# Minibinder variants against ferrous iron transport protein A

The target was ferrous iron transport protein A from Eubacteriales.

Target sequence: MTLAEGNIDKKYVVEQVNLPITLEKRMESLGMTIGSKVTLLQQKRNKTSVILIRGTKFAIGRDVASNIYVREA

Starting binder sequence: MKILLNKAKKALRKNGFSEKEVKDFEKEFLANLDIIKEMAKWDFEKAEVTAERSGDGLAFIYIYDEDGNLIGAFVLDLNEGKILAFMFKEPPNQ

This is the structural model for those sequences.
Amino acid sequence: MTLAEGNIDKKYVVEQVNLPITLEKRMESLGMTIGSKVTLLQQKRNKTSVILIRGTKFAIGRDVASNIYVREA
Amino acid sequence: MKILLNKAKKALRKNGFSEKEVKDFEKEFLANLDIIKEMAKWDFEKAEVTAERSGDGLAFIYIYDEDGNLIGAFVLDLNEGKILAFMFKEPPNQ
Repeated sequence: MTLAEGNIDKKYVVEQVNLPITLEKRMESLGMTIGSKVTLLQQKRNKTSVILIRGTKFAIGRDVASNIYVREA
Repeated sequence: MKILLNKAKKALRKNGFSEKEVKDFEKEFLANLDIIKEMAKWDFEKAEVTAERSGDGLAFIYIYDEDGNLIGAFVLDLNEGKILAFMFKEPPNQ
């Protein structure tokens, strides 16, 4: 399933990131990598996802969130 | 949030971004203002903001505290005029 399809207050693990390599590397340097445990905090406007990873909050737009594949933790 | 927005726009201009690119960012910033306000719980008066273009139609805005620690970032799609994602670290003490 994709991050954009996730449910609020559920925990997920990032399995695959299907983004251009430059964007993937930059997201990784900011703290989002394969194997990251994420808590989905909010789904807002056009499926913008707010997630928490170890004390960093990310707001991820629909285009990016639809290309991040997760499994239930 | 006006301080952060103004610093980010200034950083874009200083780094050679066009007025269209700055305007696109401002529109997207304001469209996401509610989320940004919830996440960005820092005092930005002394924050340093930088911007860089990555070459693949992507750009990055980085926000640092006065000690040089990264506290937030914006990821931009210059071709679509969108903020793809942004992040903020939690302040060390509430």

All structures were computed rather than measured, as was every judgment that a replacement strengthened binding, weakened it or left it alone.

## Strand 4 and the loop that follows it

The first variant carried Phe86→Ile in binder strand 4. Phe86 made a backbone hydrogen bond with target Ala59 and also rested against that residue. The replacement was predicted to diminish binding, so the starting design remained the running best. Ile86 kept the hydrogen bond but lost the packing, which suggests that the shorter, branched side chain could not cover the surface reached by the ring.

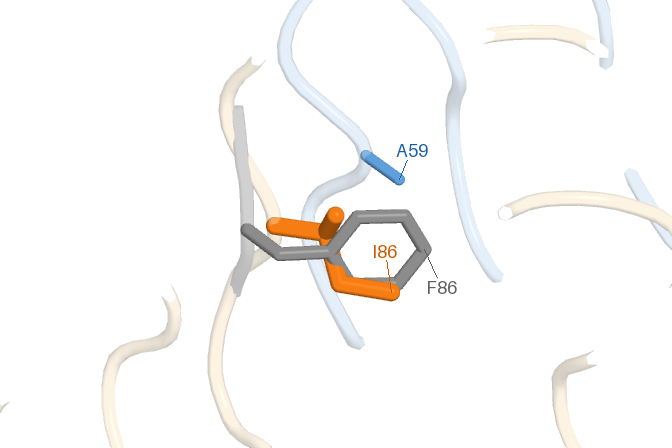
Phe86→Ile beside target Ala59, with the old side chain in gray, the new one in orange and the target in blue. The close-ups each come from a single predicted structure, whose polar contacts are dashed; the discussion ignores those that don't recur across predictions.

Leu84→Glu changed a residue on the same strand that paired its backbone with target Gly61 and touched target Val64. By the model, this variant was far less likely to bind. Glu84 still paired with Gly61 but no longer packed against Val64. Elsewhere, binder Glu90 settled against target Lys57, and binder Lys41 no longer lay near that like charge. Any benefit was probably outweighed by the cost of putting a carboxylate against a nonpolar patch.

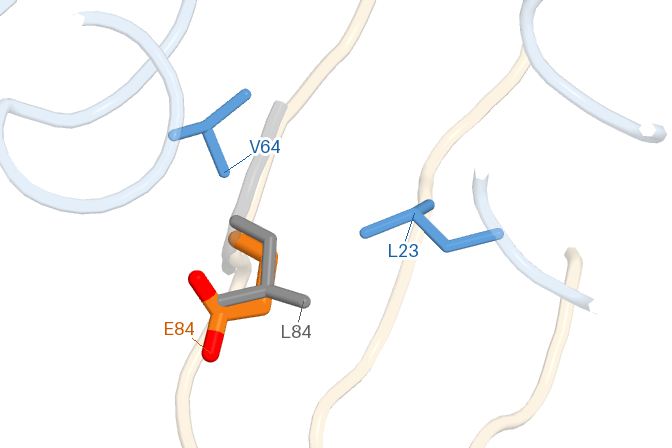
Leu84→Glu with target Leu23 and Val64.

In the loop after strand 4, Glu90→Ile replaced a residue that formed a salt bridge with target Lys57 and met target Gly55 through packing and a backbone hydrogen bond. The change was predicted to boost binding, and this variant became the running best. Ile90 preserved both interactions with Gly55 and lay against Lys57, while binder Lys41 was no longer close to that lysine. A lysine has a long hydrocarbon stem, and covering it may have been worth more than an exposed salt bridge.

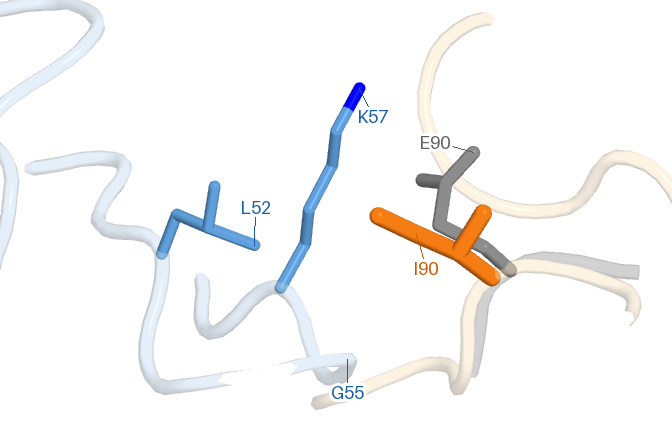
Glu90→Ile among target Leu52, Gly55 and Lys57.

With Ile90 carried forward, Met87→Leu altered a strand 4 residue nestled against target Leu30, Thr56 and Phe58. Predicted binding was about the same, and methionine stayed. Leu87 reached the same target residues, so this site seemed to accept either nonpolar side chain of roughly this size.

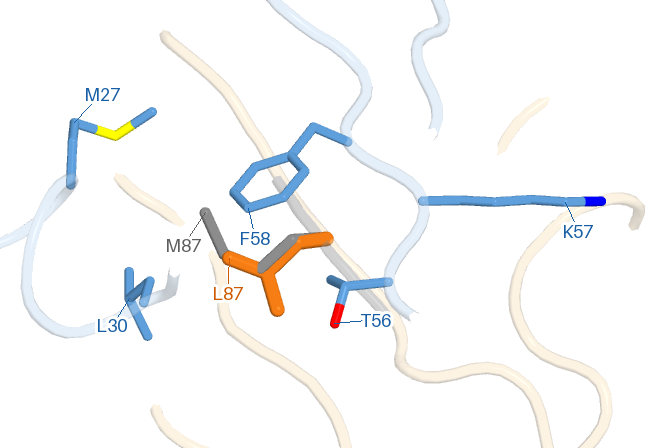
Met87→Leu with target Met27, Leu30, Thr56, Lys57 and Phe58.

## Strand 2, helix 2 and the end of strand 4

Leu58→His fell in binder strand 2, where leucine leaned on Thr22 and Leu23 of a target helix. The model found the variant about as likely to bind as the running best, which was retained. His58 gave up those contacts and instead touched Pro20 in the adjoining target loop. Exchanging one small patch for another may have left little net difference.

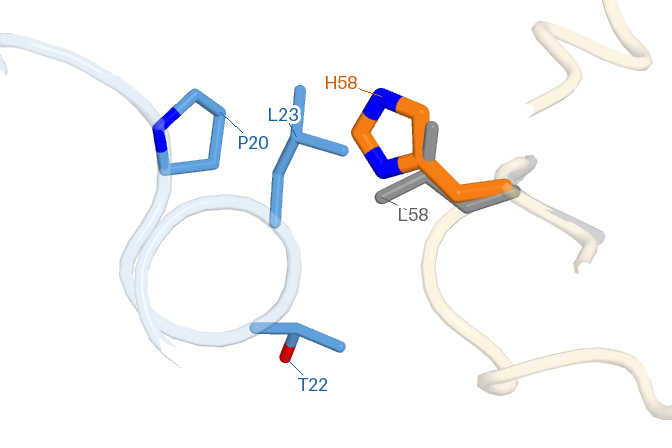
Leu58→His near target Pro20, Thr22 and Leu23.

In binder helix 2, Glu38→Ser shortened a residue that was hydrogen bonded to target Gln42. Binding was predicted to be essentially unchanged, and the replacement was not kept. Ser38 made only glancing contact with target Gln42 and Lys57. The original bond apparently contributed little, as is common where water can satisfy the same polar groups.

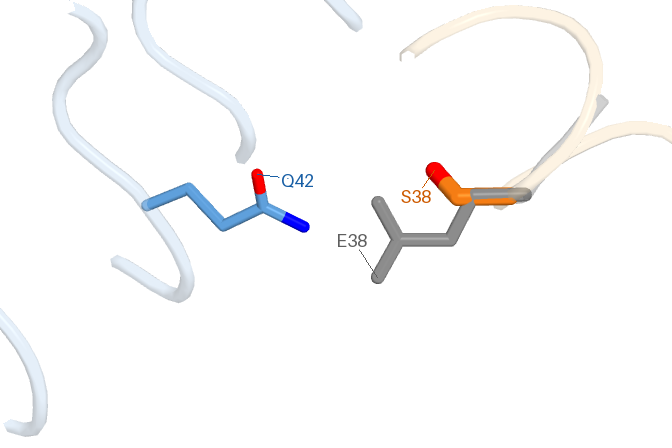
Glu38→Ser beside target Gln42.

One turn earlier in that helix, Ile35→Gln replaced a side chain that lay against target Lys44 and Thr48. This variant was less likely to bind, by the model. Gln35 lost both contacts and only grazed target Gln42, Val50 and Ala59. A long, flexible amide may have settled here less readily than a compact, branched side chain.

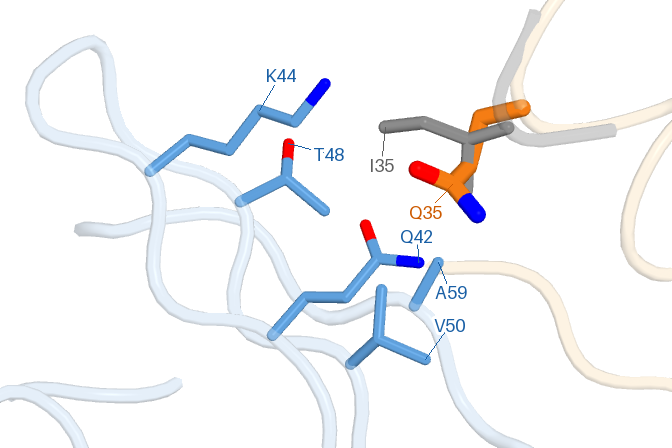
Ile35→Gln with target Gln42, Lys44, Thr48, Val50 and Ala59.

Lys89→Gly removed the side chain at the end of binder strand 4, where lysine only brushed target Gly55 and Thr56 in the running best. The replacement was predicted to diminish binding sharply. Gly89 remained in faint contact with the same residues, but binder Ile90 lost its packing against target Lys57. The direct contacts of position 89 did not explain so large an effect. Glycine is flexible and a poor strand former, so it may have loosened the strand end and the loop beyond.

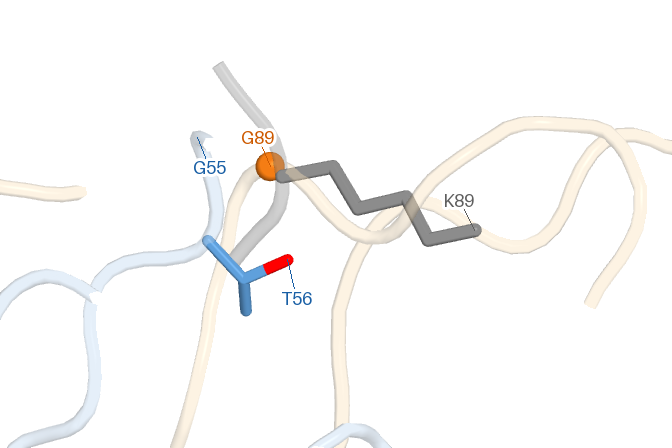
Lys89→Gly near target Gly55 and Thr56.

Back in helix 2, Met39→Ile changed a residue that stretched across target Lys57, Phe58 and Ala59. Modelled binding held roughly steady, leaving the running best in place. Ile39 packed against Lys57 alone, which suggests that the full reach of methionine was dispensable when another nonpolar residue took its place.

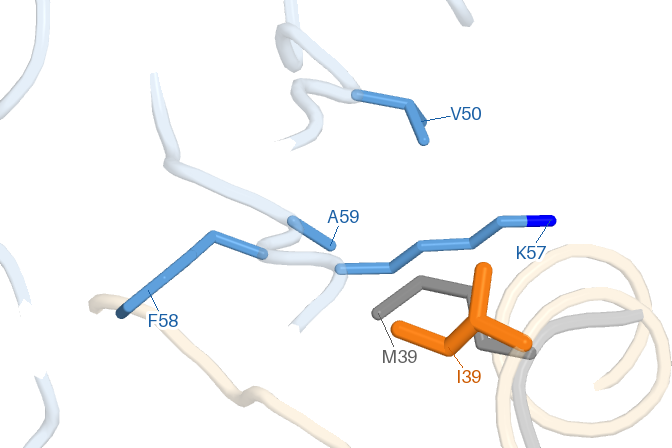
Met39→Ile with target Val50, Lys57, Phe58 and Ala59.

## Strands 3 and 4

Leu84→Glu came up again, now in the design containing Ile90. As before, binder Leu84 touched target Val64 and paired with the backbone of target Gly61. The variant was much less likely to bind than the running best, according to the model. Glu84 again held the backbone bond and lost the Val64 contact. The same result in both backgrounds supported the inference that this site needed a nonpolar side chain as well as strand pairing.

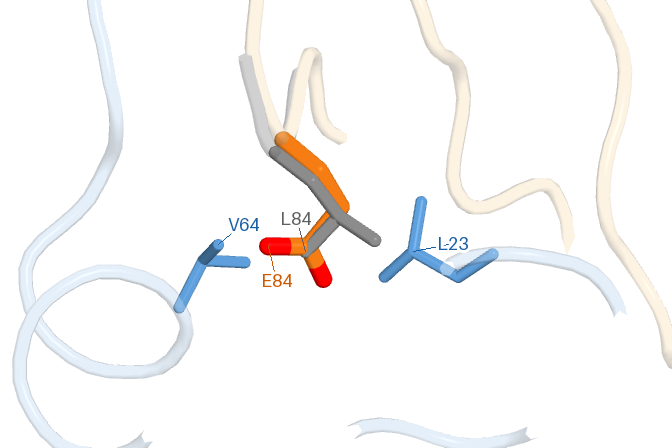
Leu84→Glu beside target Leu23 and Val64.

Val75→Phe enlarged a residue in binder strand 3 that scarcely reached target Leu23 and Met27. It had no clear effect on predicted binding and was not carried forward. Phe75 pressed against target Leu23, Met27 and Leu30, while binder Ala73 lost its contact with Leu30. The ring may have gained surface at a neighbor's expense, a reminder that added contacts need not improve a design.

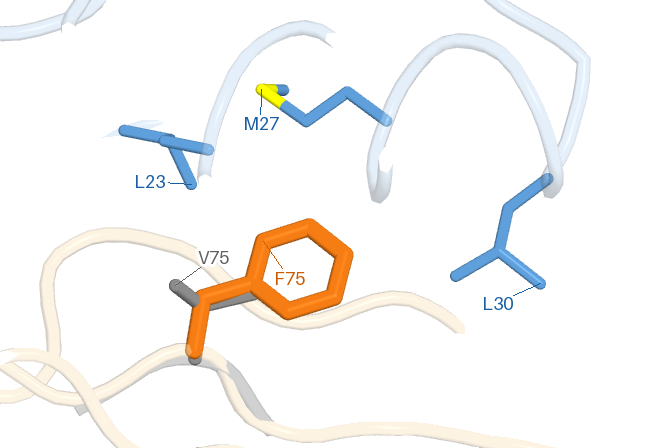
Val75→Phe with target Leu23, Met27 and Leu30.

In strand 4, Phe88→Gln replaced a residue whose link to the target was a backbone hydrogen bond with Lys57. Binding was predicted to diminish greatly. Gln88 kept that bond, and binder Glu38 gained a salt bridge with target Lys44. However, binder Ala85 and Phe86 lost their packing against target Ile60 and Ala59, respectively. The Phe88 ring may therefore have worked indirectly, bracing the strand so that its neighbors met the target closely.

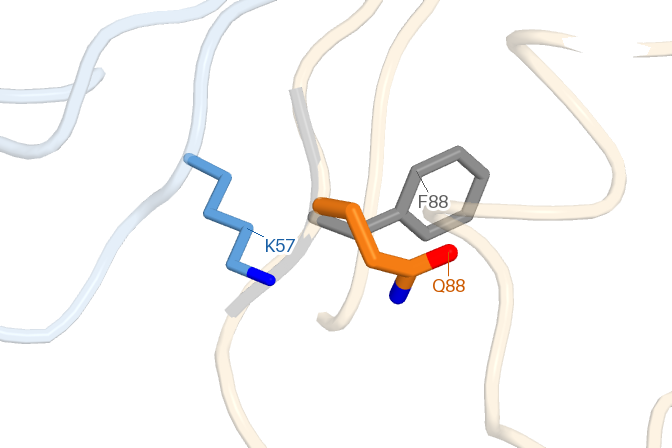
Phe88→Gln beside target Lys57.

## Helix 2 and the binder's sheet

Met39→Gln put a polar side chain of similar length where binder methionine spanned target Lys57, Phe58 and Ala59. The model rated this variant less likely to bind. Gln39 packed only against Lys57, just as the tolerated isoleucine had, so the contacts alone did not explain the difference. Polarity was the likelier cause, since a partly buried amide gives up bonds to water that it may be unable to replace.

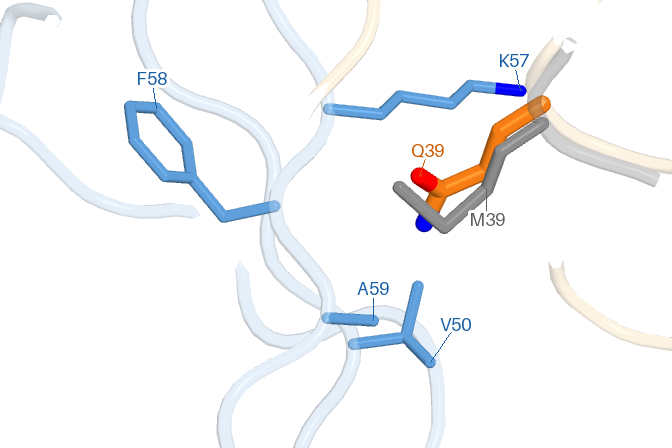
Met39→Gln with target Val50, Lys57, Phe58 and Ala59.

Leu58→Tyr returned to the strand 2 leucine that rested on target Thr22 and Leu23. This replacement was predicted to boost binding, and it joined Ile90 in the running best. Tyr58 kept both contacts and extended to target Pro20, covering what leucine and histidine had each covered only in part. Binder Asp56 also gained packing against target Thr22, as did binder Phe60 against target Leu23, and binder Glu38 formed a salt bridge with target Lys44. The larger ring probably helped seat the sheet against the start of the target helix.

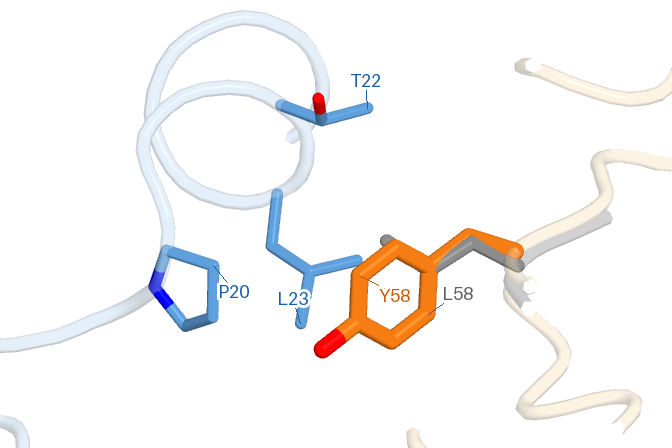
Leu58→Tyr near target Pro20, Thr22 and Leu23.

On that background, Ala85→Met lengthened a small strand 4 residue that touched target Ile60. The variant was about equally likely to bind, by the model, and alanine was retained. Met85 reached target Met27 and Phe58 as well as Ile60, but binder Phe60 lost its contact with target Leu23. As at position 75, extra bulk seemed to redistribute the packing without improving it overall.

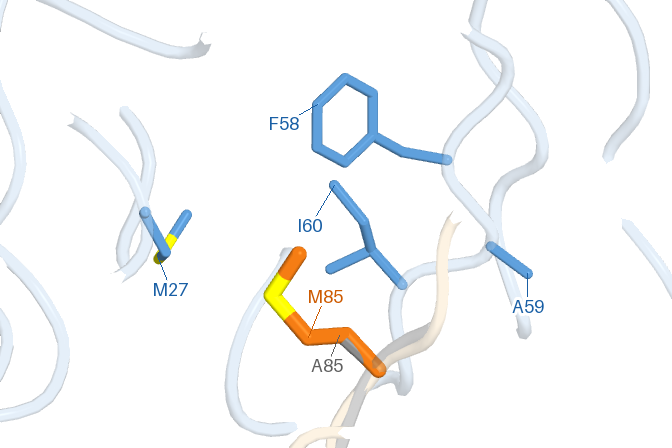
Ala85→Met among target Met27, Phe58, Ala59 and Ile60.

Ile35→Thr placed a smaller, more polar residue in helix 2, where isoleucine contacted target Lys44 and Thr48. By the model, this variant was more likely to bind, and it became the running best. Thr35 stayed against Lys44 but no longer packed against Thr48, so the contacts offered no obvious reason for the gain. Unlike glutamine, threonine shares isoleucine's branching next to the backbone, and it may have preserved that compact fit while better suiting polar surroundings.

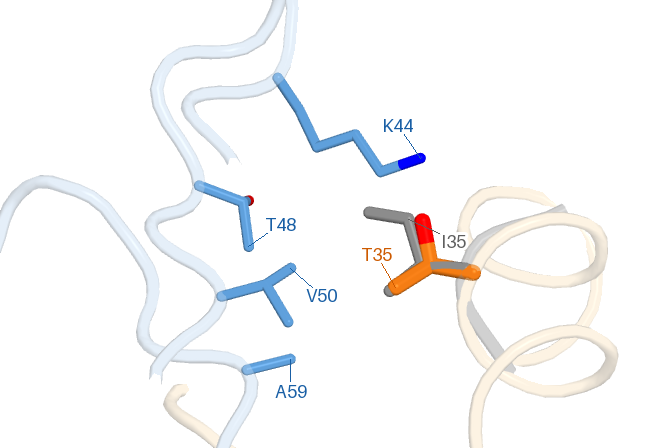
Ile35→Thr with target Lys44, Thr48, Val50 and Ala59.

With Thr35 in place, Phe88→Met exchanged the ring for a flexible nonpolar chain at the strand 4 position that paired with the backbone of target Lys57. The change was predicted to diminish binding and was not kept. Met88 held the backbone bond, and binder Asn32 gained a hydrogen bond to target Asn46, but binder Phe86 lost its packing against target Ala59. Both replacements of Phe88 thus disturbed the same neighboring contact, consistent with a bracing role that methionine could only partly fill.

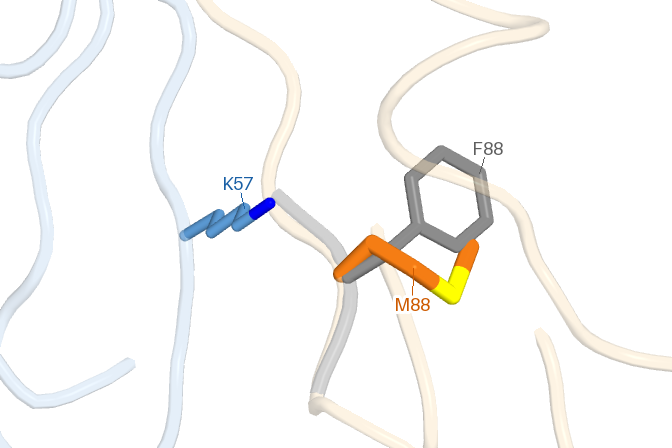
Phe88→Met beside target Lys57.

## The whole interface

The best design overall carried Ile35→Thr/Leu58→Tyr/Glu90→Ile. By the model, it was far more likely to bind than the starting design, and its interface was predicted with confidence.

Final binder sequence: MKILLNKAKKALRKNGFSEKEVKDFEKEFLANLDTIKEMAKWDFEKAEVTAERSGDGYAFIYIYDEDGNLIGAFVLDLNEGKILAFMFKIPPNQ

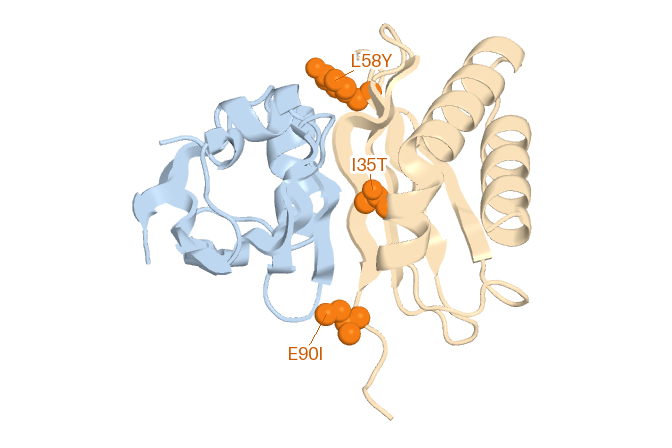
The final complex, with the target in pale blue, the binder in pale orange and the side chains that differ from the start as orange spheres.

The predictions favored a binder whose strand 4 and following loop paired with the target backbone from Gly55 to Gly61. That pairing survived even in poorly ranked variants, so the side chains around it also mattered. On the binder, the model preferred nonpolar Leu84 against target Val64, aromatic Phe86 against target Ala59, an aromatic ring at position 88 and nonpolar Ile90 against target Lys57. Methionine and leucine served about equally at position 87.

Away from that strand, the predictions favored binder Tyr58 spanning target Pro20, Thr22 and Leu23, a nonpolar residue at binder position 39 and a small, branched threonine at position 35. The polar contacts from binder Glu52 and Tyr62 to target Arg26 persisted but were never tested. Extra bulk at binder positions 75 and 85 brought no predicted gain, and shortening Glu38 had no clear cost. By the model, the choices to avoid in the binder were glutamate at 84, glutamine at 35 or 39, glycine at 89 and loss of the ring at 86 or 88.